Designing a minibinder against a bacterial cupin type-2 domain-containing protein

Target sequence: MQTIHLIKAGTGKYFLLGSDLVIVKAGSQETGGTMLVLEVTVPAGGGPPMLHRHVYAETFYFLKGTFLVSTTDSHSRIRTQLVQPGDVLSIPSMAWHNFKNVSDTPGRFLVVHSSPVMEGLLQELGQPWEDSSFLIAEEVPPTPQQLQAMRQVLEKYMEFLPPDQLTR

Starting binder: MTWSEALELYFILAAGLRNGEATEEEIKEILRNVGYTEEQTEELLQMIKEDAKEELPDEYAEAFKEFKKELKQ

Here is the predicted structure of the unmutated complex.
Amino acid sequence: MQTIHLIKAGTGKYFLLGSDLVIVKAGSQETGGTMLVLEVTVPAGGGPPMLHRHVYAETFYFLKGTFLVSTTDSHSRIRTQLVQPGDVLSIPSMAWHNFKNVSDTPGRFLVVHSSPVMEGLLQELGQPWEDSSFLIAEEVPPTPQQLQAMRQVLEKYMEFLPPDQLTR
Amino acid sequence: MTWSEALELYFILAAGLRNGEATEEEIKEILRNVGYTEEQTEELLQMIKEDAKEELPDEYAEAFKEFKKELKQ
Repeated sequence: MQTIHLIKAGTGKYFLLGSDLVIVKAGSQETGGTMLVLEVTVPAGGGPPMLHRHVYAETFYFLKGTFLVSTTDSHSRIRTQLVQPGDVLSIPSMAWHNFKNVSDTPGRFLVVHSSPVMEGLLQELGQPWEDSSFLIAEEVPPTPQQLQAMRQVLEKYMEFLPPDQLTR
Repeated sequence: MTWSEALELYFILAAGLRNGEATEEEIKEILRNVGYTEEQTEELLQMIKEDAKEELPDEYAEAFKEFKKELKQ
């Protein structure tokens, strides 16, 4: 049975993932298991910790703030570029990438994944968040055990650029 | 400090140790200044030493050199 889903502005499933506010606008249930649509707010200086890659492709539409995007065009060379609101960044399957909010205020983008698999990461590491108006202030640093657990879960969903891969 | 920043710092410190740019005592002092207890600092240092056995991306080593310059200012 086909059902058309309208997800109103400011609504969706809210999660805190680390310090990022992640809104699931359309997940597996809304897209028939084919895509994932997220709206993400990233605090100043925030972003994923390292270059990473995954099987699903991503297309970003940047909404607010300036991000520095890192990619690799070879094993040993990292390229960076600034992206602004209105820019689109399309990341093919298994391409190494990272982003960092280099503005001094929260940044925001919409991102579409070619599969809903990231919902699993949100279930394992995401903290459901009930107040869409709050941005996360600085937190205390994670304990060594929390850091290890976070790393172990992330590795189920993505690869991080290991040192040995850069030299090959 | 965000958790993303903490994980990034962790790998920057591992690269610094691997490349001989940081000593264990420098790493412990940095971790204490971030807010870790002595017990947590020792635990993180052991984790960092394990990861430093692997070669790390040049970008992290360069990041540590810039980080170290800022500390001296």

Every structure and every verdict on binding here comes from computation, with no experiment behind it.

The first mutant combined Glu5Phe, Glu8Asp and Met47Arg in the binder. Glu5 had no steady partner, Glu8 grazed target Pro49, and Met47 rested on target Pro144. It ranked worse than the starting design, our initial reference. No reliable binding mode emerged, and no single mutation could be blamed.

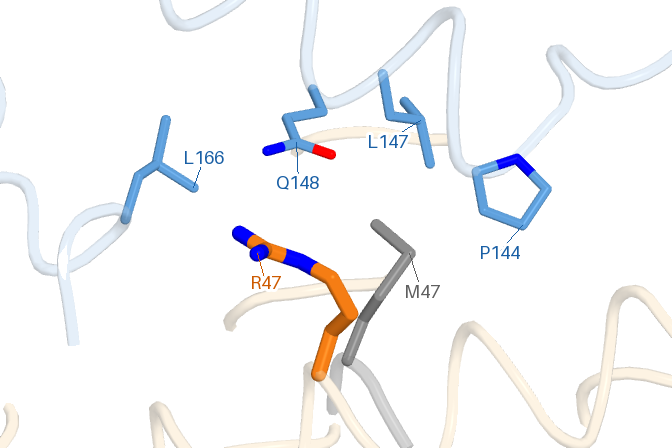
Met47Arg near target Pro144, Leu147 and Gln148, with the old side chain gray, the new one orange and target residues blue. Throughout, dashed lines are the polar contacts of just the one model drawn; the discussion ignores those that don't recur across predictions.

Tyr36Trp changed a binder loop residue that lay against target Pro141 and hydrogen-bonded to the backbone of Pro142. The ranking held level, so the reference stayed. Tryptophan kept both interactions, probably because it too offers an aromatic face and a hydrogen-bond donor.

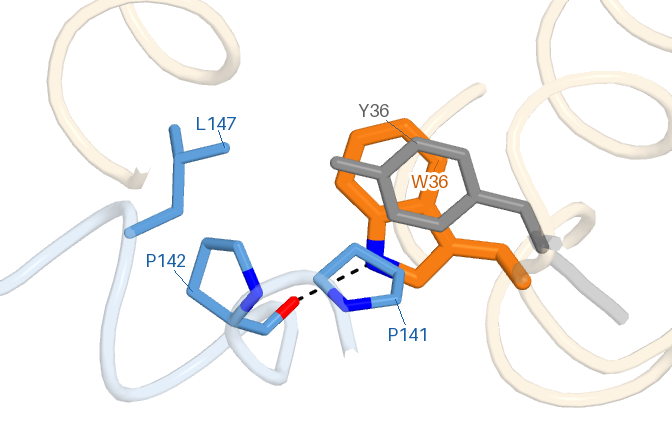
Tyr36Trp beside target Pro141, Pro142 and Leu147.

Gln40Val, in the binder's third helix, replaced a side chain resting on target Pro144. This mutant scored below the reference. Its placement was uncertain, but valine is shorter and less comfortable in a helix, and either could have mattered.

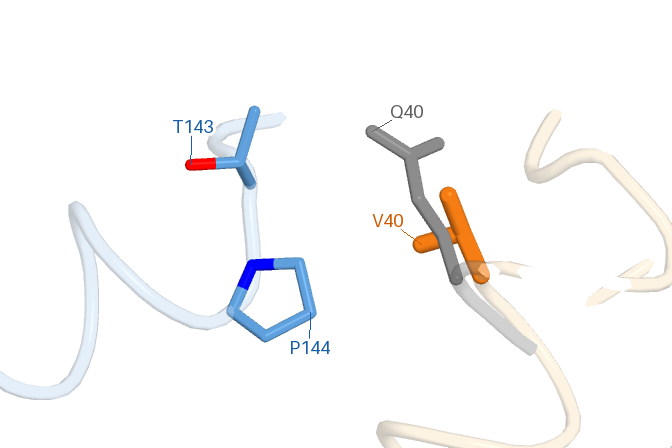
Gln40Val beside target Thr143 and Pro144.

In the first helix, Leu7Arg altered a residue nestled against target Pro49, Leu147 and Met150. Predicted affinity fell. The model found no convincing arrangement, plausibly because a charge suited this greasy patch poorly.

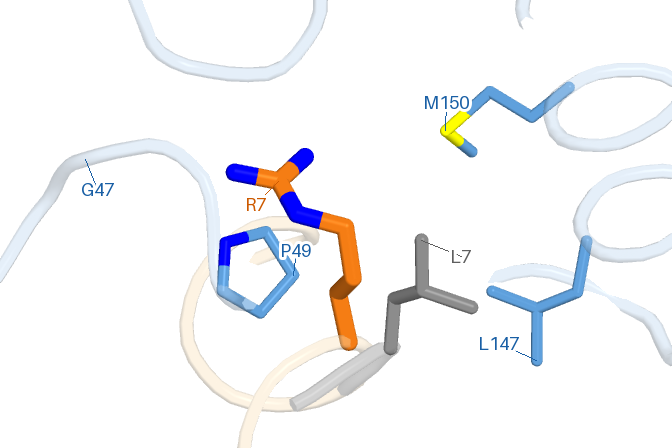
Leu7Arg among target Gly47, Pro49, Leu147 and Met150.

Tyr36Asp returned to the ring that met target Pro141 and Pro142. It ranked far worse, with no dependable pose. Aspartate can neither cover a proline with a ring nor donate a hydrogen bond, which may explain why it differed so from tryptophan.

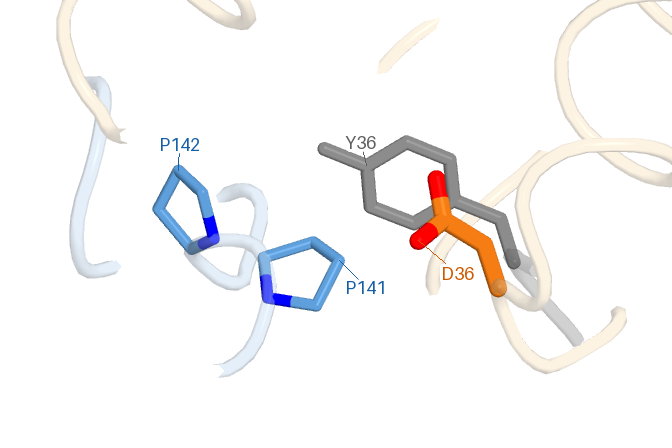
Tyr36Asp beside target Pro141 and Pro142.

Next, Tyr36Trp came together with Asp58Ile and Ala63Lys. Tyr36 had its proline contacts, Asp58 brushed target Leu166, and Ala63 had no regular partner. The mutant scored far above the reference and replaced it. Trp36 preserved the old interactions, Ile58 settled onto Leu166, Lys63 stayed unengaged, and binder Glu55 reached target Pro163. Since Tyr36Trp alone had been neutral, the gain presumably needed at least one of the other mutations.

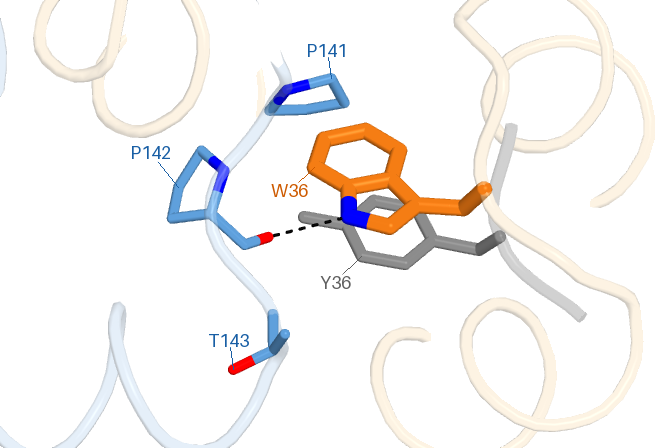
Tyr36Trp beside target Pro141, Pro142 and Thr143.

Ser4Gly and Tyr60Leu followed. Ser4 had lain on target Gly46 and Gly47, hydrogen-bonding to the latter's backbone, while Tyr60 touched Met50 and bonded to the backbones of Pro49 and Met50. The pair ranked better and became the reference. Gly4 and Leu60 only skimmed the target, but the binder shifted, bringing its Glu8 onto target Met50 and its Phe11 onto Phe160 and Leu161. Smaller side chains may have allowed a fit worth more than the lost hydrogen bonds.

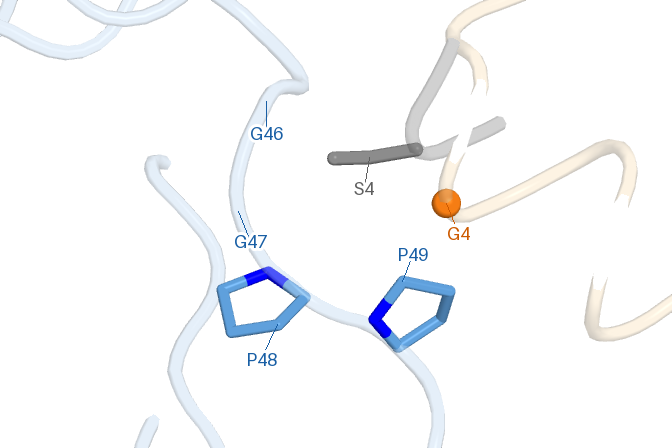
Ser4Gly beside target Gly46, Gly47, Pro48 and Pro49.

Phe11Trp enlarged the binder ring now sitting among target Met50, Arg151, Phe160 and Leu161. Predicted affinity dropped sharply. Trp11 retained only Met50, and the binder moved, suggesting that the site was too tight for the larger ring.

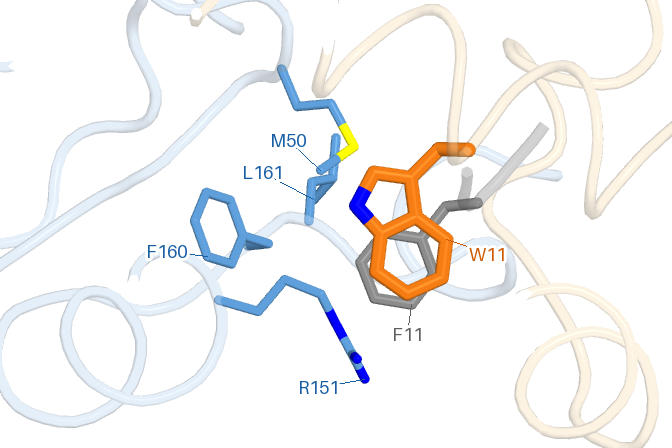
Phe11Trp among target Met50, Arg151, Phe160 and Leu161.

Another mutant paired Trp3Leu with Leu56Trp. Trp3 had hydrogen-bonded to the backbone of target Val140 and leaned on Pro142, Gln146 and Met150, whereas Leu56 lightly touched Leu161 and Asp164. It scored far below the reference and could not be placed reliably. Losing Trp3's broad face and donor was a plausible cause, though bulk at 56 may also have contributed.

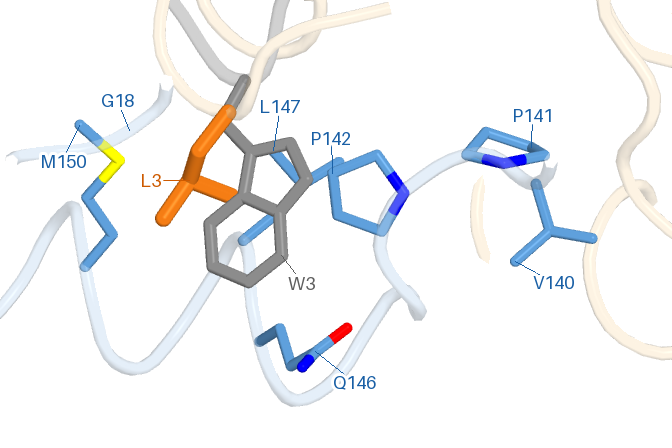
Trp3Leu near target Val140, Pro142, Gln146 and Met150.

Glu8Asp, Trp36Tyr and Pro57Gly came next. Glu8 had spanned target Pro49 and Met50, Trp36 met Pro141 and Pro142, and Pro57 lay on Leu161 and Pro162. Together they were expected to hurt badly. In a shifted pose, Asp8 lost Met50 and Gly57 had no steady contact, while Tyr36 kept its partners. The shorter side chain at 8 or the looser loop at 57 therefore seemed the likelier cause.

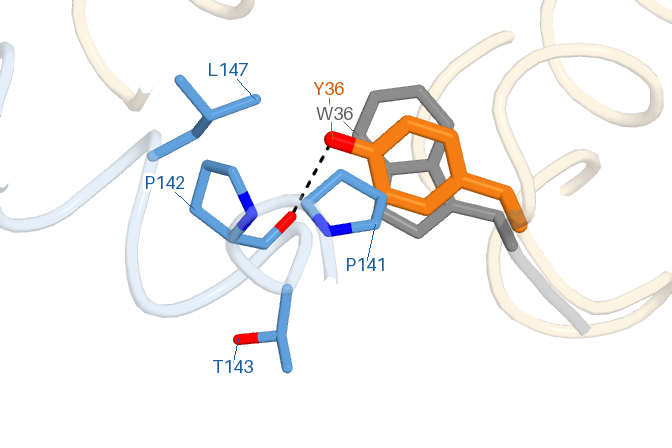
Trp36Tyr beside target Pro141, Pro142, Thr143 and Leu147.

Ile58Asp restored the original residue where isoleucine now touched target Asp164 and hydrogen-bonded to it through the binder's backbone. The mutant ranked about the same, and Ile58 stayed. Aspartate kept both interactions despite the nearby like charge. In this pose, the backbone bond apparently mattered more than the choice between these side chains.

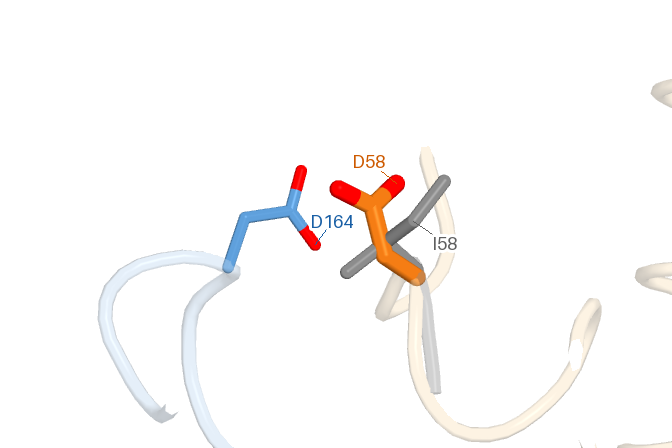
Ile58Asp beside target Asp164.

Glu8Ser and Glu59Gln then removed two binder charges. Glu8 had contacted target Pro49 and Met50, and Glu59 just reached Leu51 and Ile78. The result ranked far worse. Ser8 lost Met50, while Gln59 remained as marginal as glutamate. This again hinted that position 8 needed reach, although it was never changed alone.

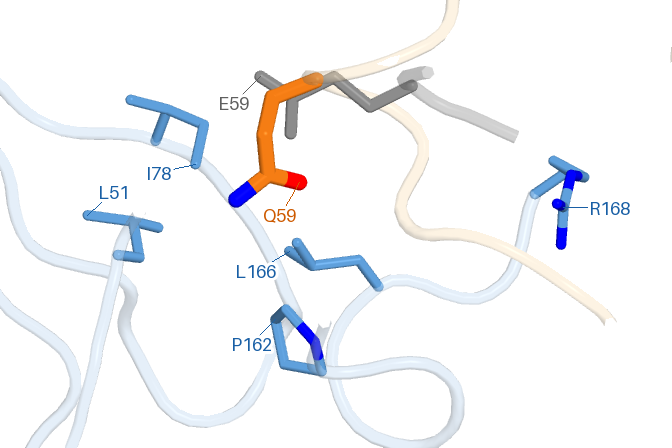
Glu59Gln near target Leu51, Ile78 and Pro162.

Leu56Arg changed the binder loop residue that brushed target Leu161 and Asp164. Predicted affinity fell steeply. Arg56 ended up near target Arg151, and the binder shifted, pulling its Phe11 and Pro57 off Leu161. Repulsion between the arginines was a likely contributor.

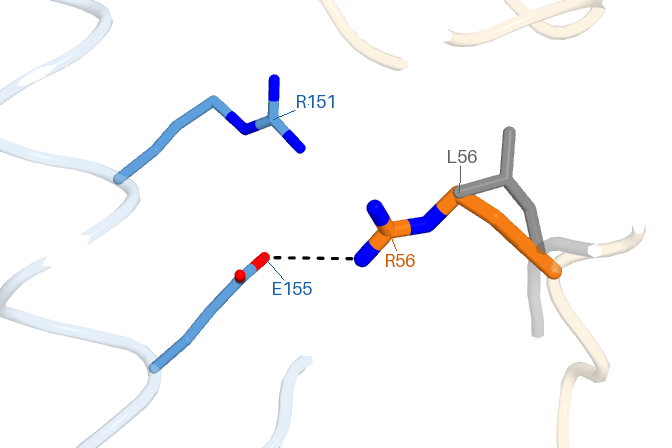
Leu56Arg near target Arg151 and Glu155, with the old binder overlaid on the new pose.

Glu59Tyr revisited the binder's light contact with target Leu51 and Ile78. It scored above the reference and was carried forward. Tyr59 packed against Leu51, Ile78 and Pro162 and hydrogen-bonded to the Leu51 backbone. Binder Leu56 also closed onto target Leu161, though Phe11 left Phe160. The ring probably covered a nonpolar patch that glutamate had left underused.

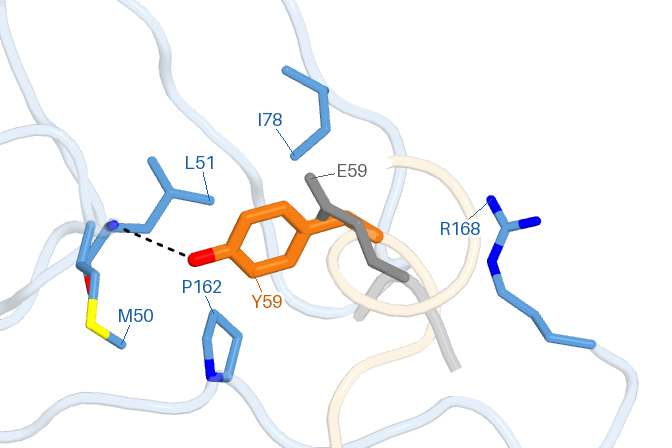
Glu59Tyr among target Met50, Leu51, Ile78 and Pro162.

Then came Leu7Asp, Met47Gly and Ile58Lys. Leu7 had touched target Leu147 and Met150, Met47 lay on Gln148, and Ile58 met Asp164 and Arg168. This mutant ranked worse. Asp7 formed a salt bridge with target Arg151 but lost Leu147, Gly47 made no steady contact, and Lys58 lost the backbone bond to Asp164. Binder Trp3 also lost its bond to target Val140. The salt bridge apparently could not repay these combined losses.

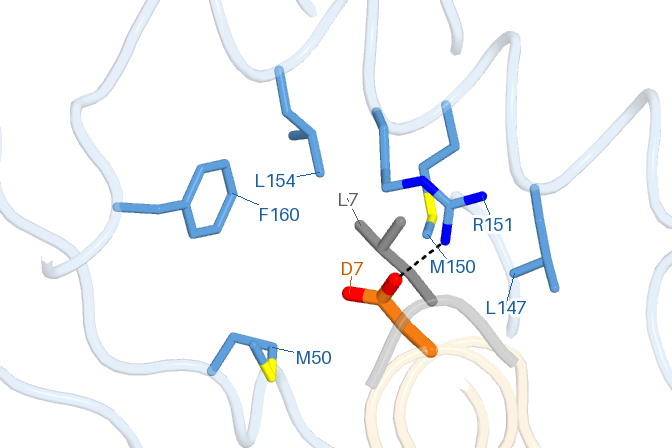
Leu7Asp near target Leu147, Met150 and Arg151.

Leu7Tyr was combined with Glu43Lys and Pro57Ser. Leu7 had rested on target Leu147 and Met150, Glu43 on Pro144, and Pro57 on Leu161 and Pro162. The mutant scored far below the reference. Tyr7 added Met50, Arg151 and Leu154, and Lys43 kept Pro144, but Ser57 only grazed the target. Binder Phe11 and Leu56 left target Leu161, and Tyr59 lost its hydrogen bond. Crowding at 7 or a less rigid loop could have loosened this region.

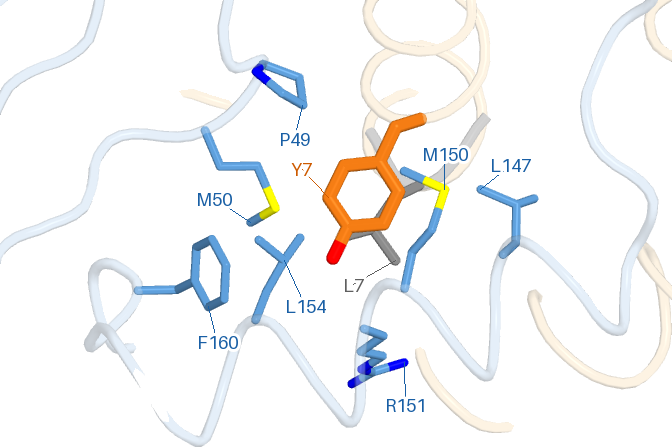
Leu7Tyr among target Met50, Leu147, Met150, Arg151 and Leu154.

Ile12Gln and Glu55Pro altered a binder residue with no steady contact and one near the like charge of target Asp164. Predicted affinity was essentially unchanged, and neither mutation was kept. Gln12 remained unengaged and Pro55 skimmed Asp164, so relieving that repulsion seemed to offer little.

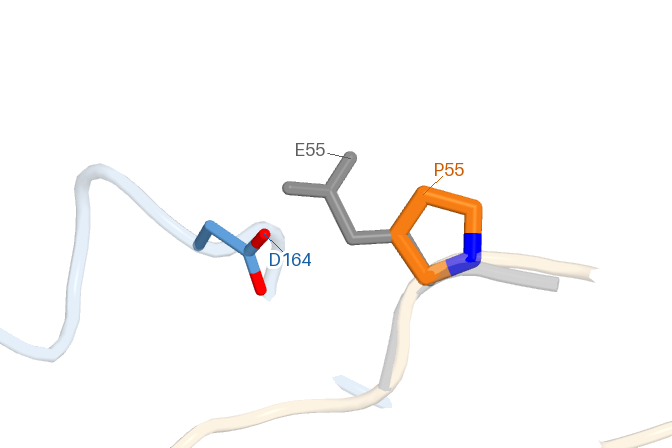
Glu55Pro beside target Asp164.

The best design overall was thus the Glu59Tyr mutant, which also carried Ser4Gly, Tyr36Trp, Asp58Ile, Tyr60Leu and Ala63Lys. It ranked far better than the start, with a confidently modelled interface.

Final binder: MTWGEALELYFILAAGLRNGEATEEEIKEILRNVGWTEEQTEELLQMIKEDAKEELPIYLAEKFKEFKKELKQ

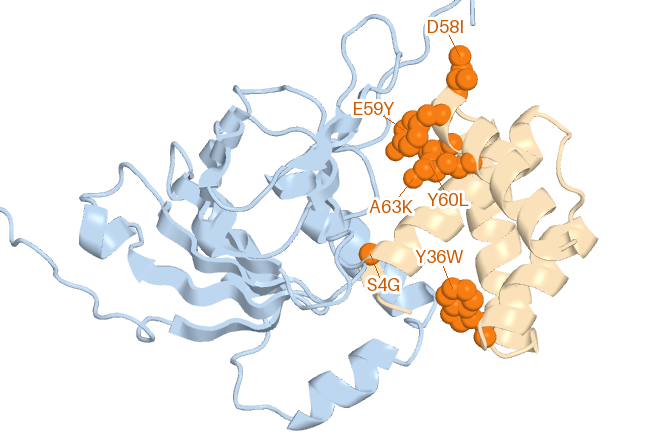
The final complex, with the target pale blue, the binder pale orange and side chains that differ from the start as orange spheres.

For this target, the predictions favored aromatic side chains that packed on nonpolar surface while hydrogen-bonding to backbone: binder Trp3 at target Val140 and Pro142, tyrosine or tryptophan at 36 against Pro141 and Pro142, and Tyr59 at Leu51. They favored moderately sized hydrophobic residues in the first helix, with Leu7 against target Leu147 and Met150, and Phe11 against Met50 and Leu161. Binder Gln40 was worth keeping on target Pro144, and Asp51 made a salt bridge with Arg151 that was never tested. Support for Trp3, a long side chain at 8, a rigid Pro57 and smaller residues at 4 and 60 came only from combined mutations. The predictions argued against arginine at 7 or 56, aspartate at 36, valine at 40 and tryptophan at 11.